Q: What is the target, and where does the binder sit?

A: It is a glyoxalase from Phaeodactylibacter, possibly just one domain. The site combines a loop near the start of the chain with neighbouring helices rich in charged residues.

Q: Here is the target: MTDDQKISIRPEVLTKDIESTPAEHFQNATLRPVLKLQNELLQAVFLHMMDKRKVSFRQQSPQDQAAQIKHSLSKDKRLRFQLLGVVIGQFTTAEYTEFLALEQEAVRRIFTMMAQRLKDGLIKTT

And the starting design, a 64-residue minibinder: MKEEFLKKLYKNLDKDEQYDFNEAIKSFGKIAKSFEELLIRILNWLDIDEETVDKILEEYRKLY

The predicted pose of the binder on its target:
Amino acid sequence: MTDDQKISIRPEVLTKDIESTPAEHFQNATLRPVLKLQNELLQAVFLHMMDKRKVSFRQQSPQDQAAQIKHSLSKDKRLRFQLLGVVIGQFTTAEYTEFLALEQEAVRRIFTMMAQRLKDGLIKTT
Amino acid sequence: MKEEFLKKLYKNLDKDEQYDFNEAIKSFGKIAKSFEELLIRILNWLDIDEETVDKILEEYRKLY
């Protein structure tokens, strides 16, 4: 799959038309579209890991589910590597270079954004 | 005041989001041309969807 083809399958993410810093650009042009594209797969990987860890995630309260997501994304190294690979695997080589220039802060941002998206997708609140 | 609006948003954030909020203030506070632009940049940085951003902006505009 070419870099152009990788980008072409991403969902649109609407943002206000304002000048961006490099970090804002990476977030809005790369992270948000990729996380939206991968949303269902990220949920599936997370839920499978909960099954492997024998966590009764579905039976937890919404508060416990939110805490579980944050805990697992922080402490479970195998899960972290899988989830990060799902995201980075959708980057172009140019985007990977942008990611490396941001490095540890980009990794932190990815997991913070992912945690919120997992909460939104897996925790039912009304 | 405008600072009270930001404090209200900040109080509802978890620790990771509060870190991101503070970083956004440091970075965007220097370059935003208006408070409304600053608010948009912060909300986008927090990964808040455009519909929710619009609702928050509507609320802000009613107060100021």

What is the evidence?

A: All structures and binding outcomes here come from computation, not measurement. Each design is compared with the best design so far, and swaps are always in the binder.

Q: Does R to T at position 41 strengthen, weaken or preserve binding?

A: Weakens it greatly, by this estimate. R41, in the binder's third helix, forms a salt bridge with target E24, hydrogen-bonds to the E19 backbone and touches I18. Threonine is short and uncharged, and no reliable bound structure emerges.

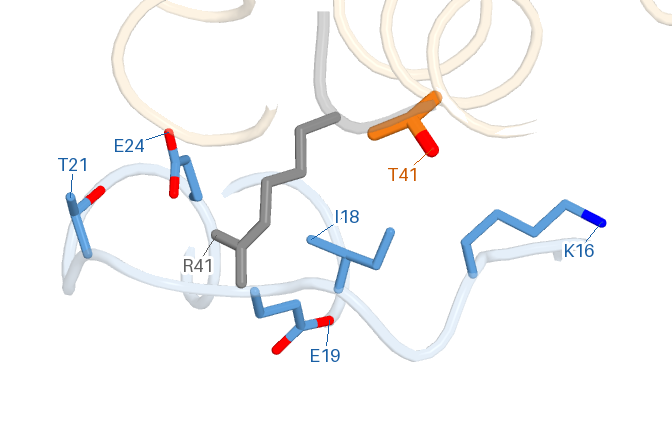
R to T at position 41 near target I18, E19 and E24, with the old side chain gray, the new one orange and target residues blue. Throughout, dashed lines are the polar contacts of just the one model drawn; the description keeps to bonds found in a majority of the models.

Q: Any binding penalty from N to Q at position 44?

A: None; it's a predicted bonus. This third-helix residue keeps its backbone hydrogen bond to target Q27, and now also rests against T15 and K16 and hydrogen-bonds to the K16 backbone. The extra carbon probably brings the target's loop within reach. Q44 joins the best design so far.

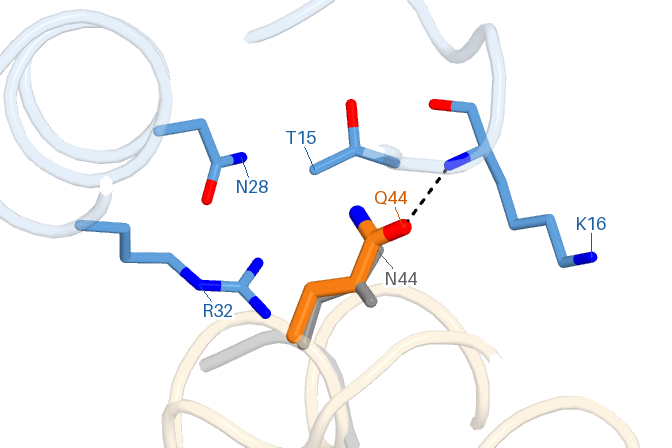
N to Q at position 44, with target T15 and K16.

Q: Does the binder attach better after D to Q at position 14, D to N at 16, D to N at 20 and E to L at 50?

A: No, it is predicted to attach less well. The old acids form salt bridges with target K70, K119, R108, R109 and K16. A hydrogen bond from N20 to target T112 and wider loop packing by L50 apparently cannot compensate, though no single swap can be blamed.

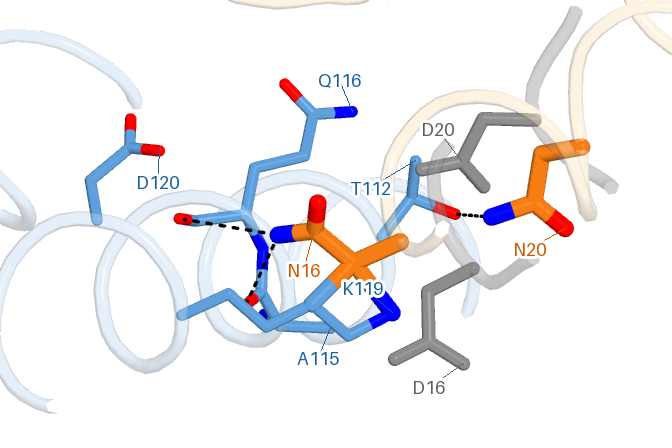
D to N at positions 16 and 20, with target T112 and K119 and the old binder laid onto the new pose.

Q: Is F to Y at position 28 a help, a hindrance or neither?

A: A hindrance, in the model. The second-helix ring still lies against target E24 and adds T21, so the contacts don't explain the loss.

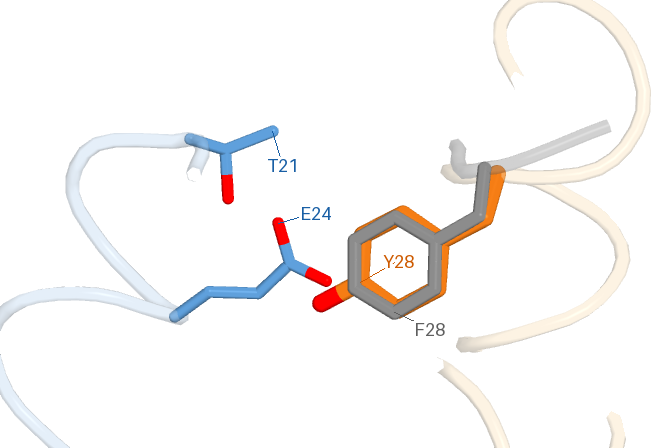
F to Y at position 28, with target T21 and E24.

Q: Is D to N at position 14 an improvement?

A: No; predicted binding is neither better nor worse. This loop residue loses its salt bridges to target K70 and K119 and only grazes K119, suggesting those pairings add little. D14 stays.

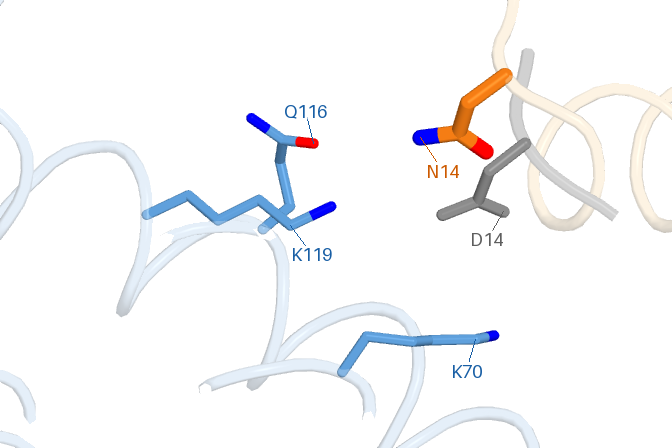
D to N at position 14, with target K70 and K119.

Q: What is your estimate for R to Y at position 41?

A: Much weaker binding, by this estimate, with no dependable placement of the binder. Tyrosine is large but, like threonine, cannot replace arginine's charge pairing with target E24. Bulk alone seems insufficient.

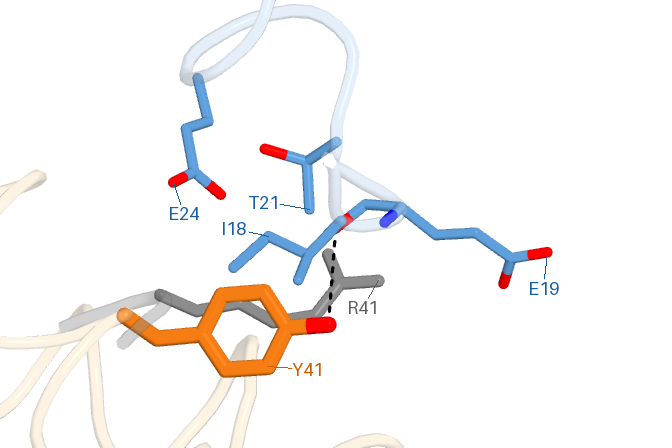
R to Y at position 41, with target E19 and E24.

Q: Any penalty from Q to Y at position 44?

A: Yes, a predicted penalty. Tyrosine keeps glutamine's contacts with target T15, K16 and Q27, so these offer no explanation. A rigid ring may fit less comfortably.

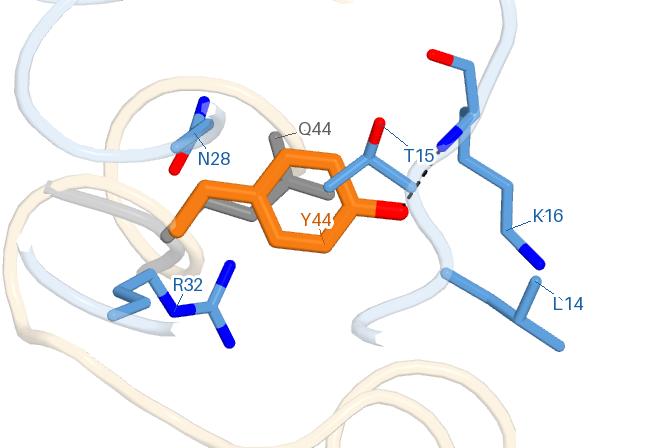
Q to Y at position 44, with target T15 and K16.

Q: Does the binder attach better after E to I at position 50?

A: Yes, it is predicted to. This fourth-helix residue gives up a salt bridge with target K16 but extends its packing from L14 to T15 and K16, and binder V53 also meets K16. A hydrophobic side chain plausibly suits the leucine and lysine's carbon stem. I50 is carried forward.

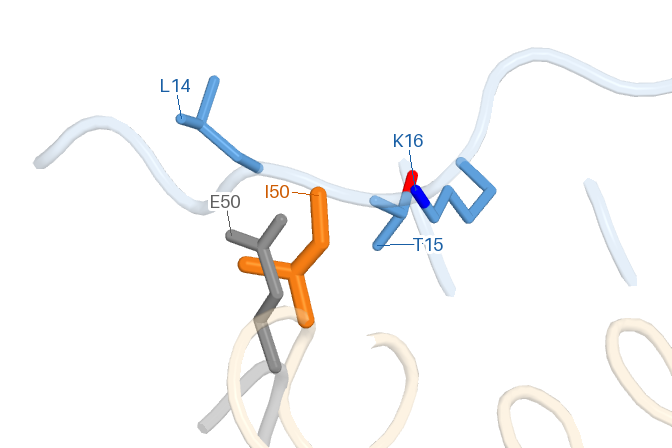
E to I at position 50, with target L14, T15 and K16.

Q: Your verdict on E to Q at position 17?

A: A predicted hindrance. E17, in the second helix, has no stable partner, and glutamine merely brushes target Q116. Binder Q44 loses a backbone hydrogen bond to target R32, but the cause remains unclear.

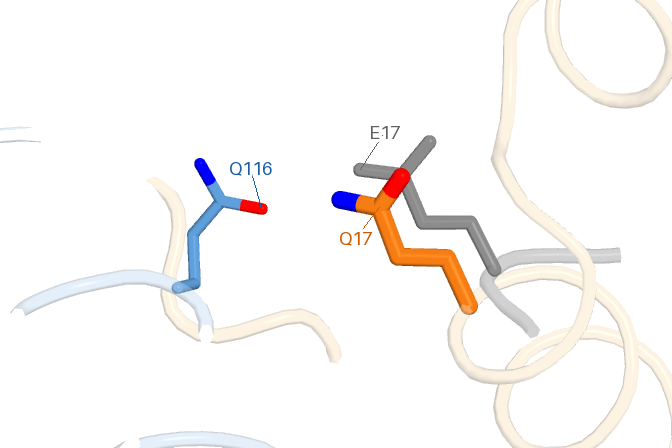
E to Q at position 17, with target Q116.

Q: Do Y to F at position 19, D to E at 20, E to Y at 37 and I to L at 50 improve binding?

A: No, a large predicted regression. F19 still meets target R108, E20 keeps the R108 and R109 salt bridges, Y37 rests on I18, and L50 covers the same loop residues. Contacts from binder Q44 to target R32 and binder V53 to K16 vanish, but nothing singles out a culprit.

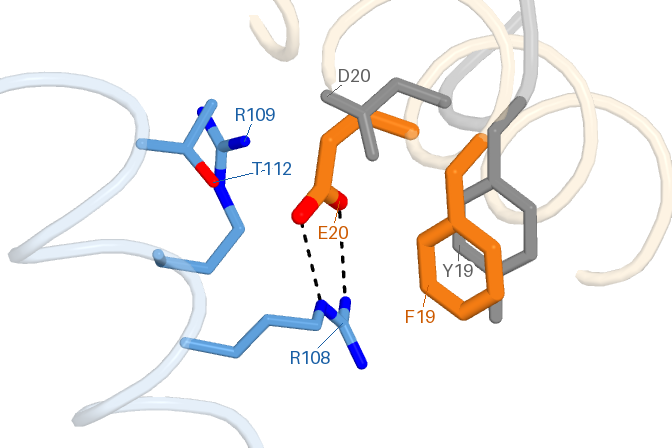
D to E at position 20 and Y to F at 19, with target R108, R109 and T112.

Q: Does V to L at position 53 strengthen, weaken or preserve binding?

A: Weakens it, by this estimate. Both side chains reach target K16 from the fourth helix. The contacts give no reason, though leucine may be too long.

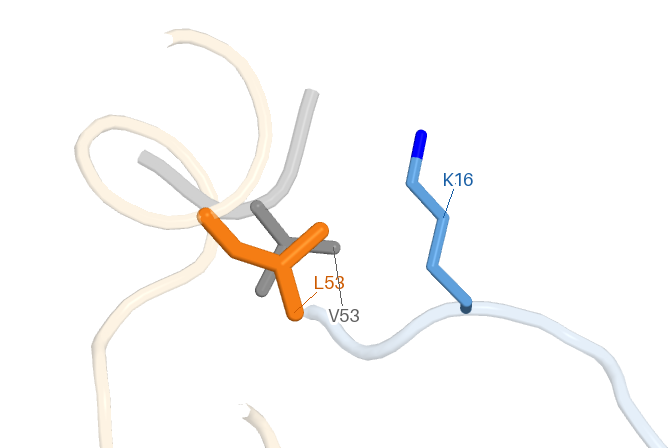
V to L at position 53, with target K16.

Q: Any penalty from Y to K at position 19?

A: Yes, in the prediction. The second-helix tyrosine lies against target R108, while lysine finds no lasting partner. Aromatic rings pack well on arginine, whereas another positive charge is probably repelled.

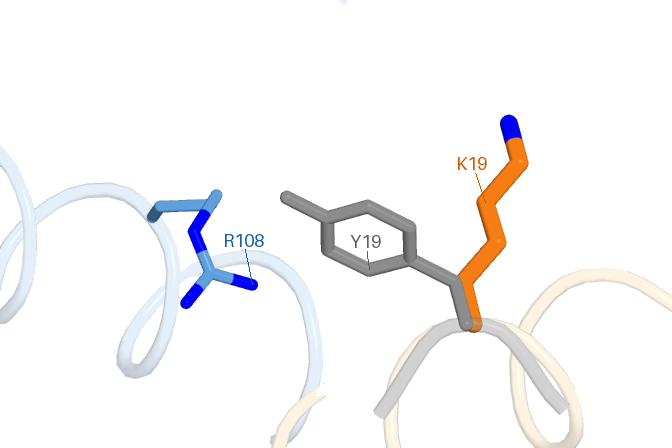
Y to K at position 19, with target R108.

Q: Does the binder attach better after L to N at position 57?

A: No, less well, as modelled. Leucine only skims target K16, and asparagine loses touch, as does binder V53. Leucine may support the fourth helix's packing, a role asparagine fills poorly.

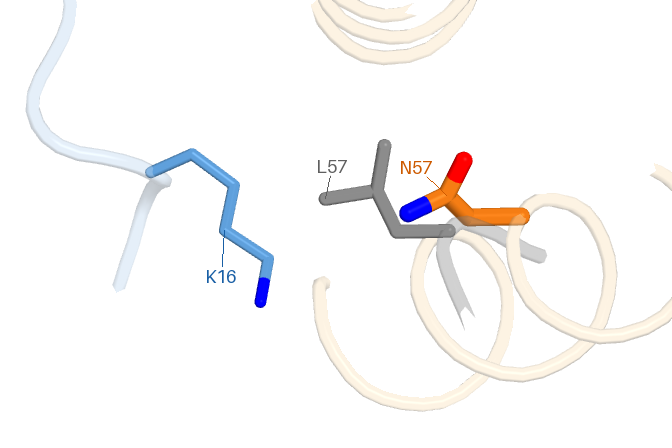
L to N at position 57, with target K16.

Q: Is W to Y at position 45 a help, a hindrance or neither?

A: A major hindrance, by prediction. The third-helix tryptophan packs against target A23, E24, Q27 and R109. Tyrosine gains hydrogen bonds to E105 and R108 but keeps only the R109 packing. The broader ring seems to matter more than the added polar contacts.

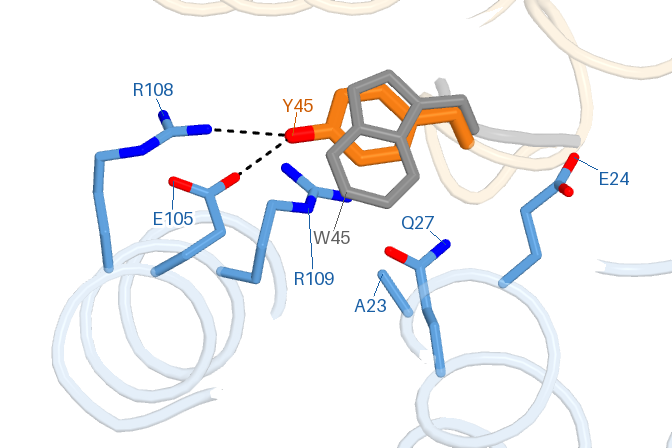
W to Y at position 45, with target A23, E24, Q27, E105, R108 and R109.

Q: Is D to T at position 47 an improvement?

A: No; computed binding is about unchanged. This loop residue trades salt bridges with target R32 and R117 for a hydrogen bond to Q116, while staying against M113. The exchange appears even, and D47 stays.

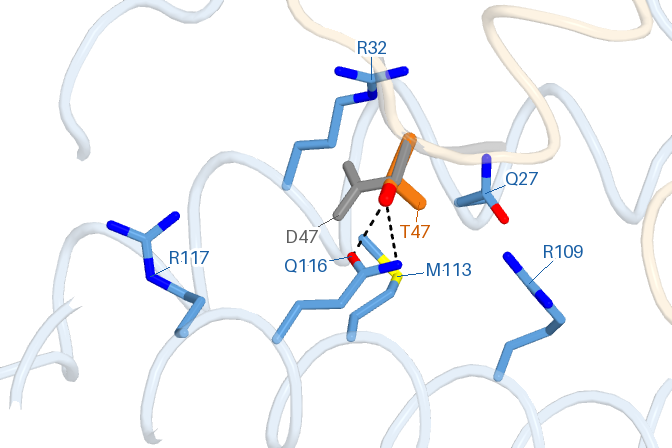
D to T at position 47, with target R32, M113, Q116 and R117.

Q: What is your estimate for D to K at position 54?

A: Far weaker predicted binding. The fourth-helix salt bridge to target K16 disappears, and binder I40 and Q44 lose contacts with that loop too. Lysine facing lysine probably pushes the loop away.

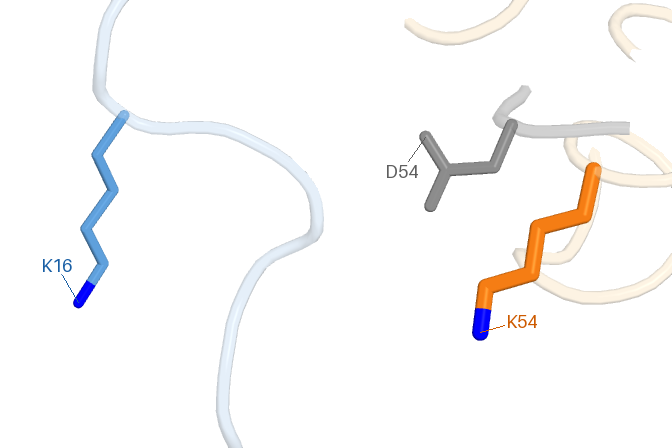
D to K at position 54, with target K16.

Q: Any penalty from Y to H at position 19, E to D at 37, D to S at 47 and D to E at 54?

A: Yes, a predicted penalty. H19 hardly reaches target R108, S47 lacks the R32 and R117 salt bridges, D37 still just grazes I18, and E54 keeps the K16 pairing. Looser packing may contribute, but the swaps cannot be separated.

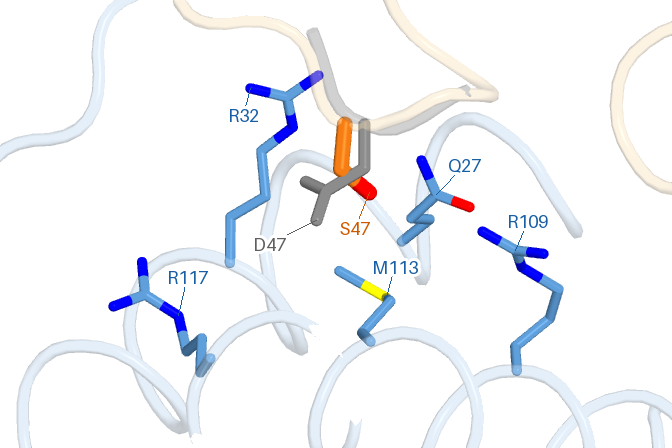
D to S at position 47, with target R32, M113 and R117.

Q: Does the binder attach better after K to D at position 33, Q to N at 44, I to M at 48 and V to A at 53?

A: No, far less well in the model. D33 loses a salt bridge to target E19, and M48 a backbone hydrogen bond to R32. N44 bonds to R32 but leaves T15 and K16, and A53 leaves K16. Reversing the earlier gain at 44 probably explains part of this.

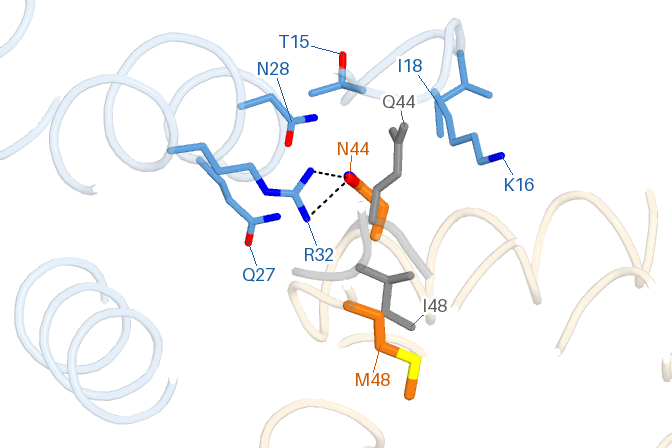
Q to N at position 44 and I to M at 48, with target T15, K16 and R32.

Q: Your verdict on N to S at position 12, S to Q at 27, D to E at 49 and Y to Q at 64?

A: A predicted help, and all are kept. Positions 12 and 64 have no steady partner before or after. Binder Q27 now brushes target A23, and E49 brushes R117 as well as R32. Binder D14 regains salt bridges to target K70 and K119, but these contacts neither clearly explain the gain nor credit one swap.

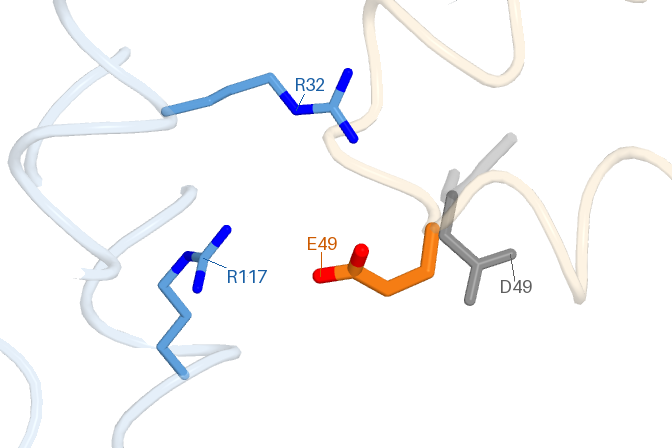
D to E at position 49, with target R32 and R117.

Q: Which design is best overall?

A: That one, which also carries Q44 and I50. Its modelled interface is confident, and its predicted binding is far better than the start's.

Its sequence is: MKEEFLKKLYKSLDKDEQYDFNEAIKQFGKIAKSFEELLIRILQWLDIEIETVDKILEEYRKLQ

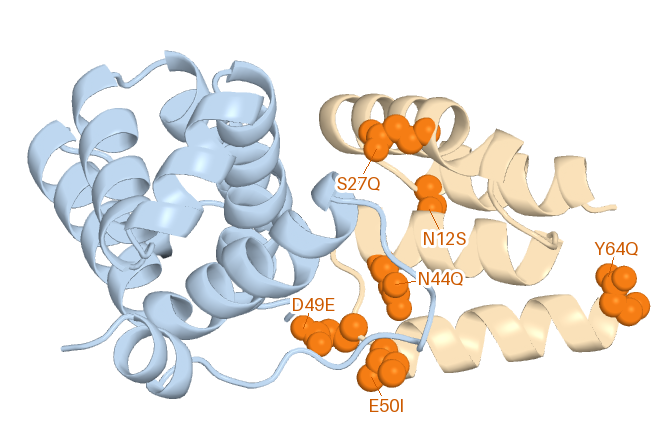
The final complex, target pale blue and binder pale orange, with side chains that differ from the start as orange spheres.

Q: What does this target want from a binder?

A: The predictions favor arginine at binder position 41, paired with target E24, and tryptophan's broad ring at 45. Along target L14 to K16, they favor glutamine at 44, isoleucine at 50, valine at 53, leucine at 57 and an acid at 54. They also prefer tyrosine at 19, against target R108, and phenylalanine at 28, against E24.

The acids at binder positions 14 and 47 each tolerate a neutral polar replacement, while those at 16 and 20 face positive target residues but are never tested alone. The predictions argue against lysine at 19 or 54, tyrosine at 28, 41, 44 or 45, and removing several acids at once.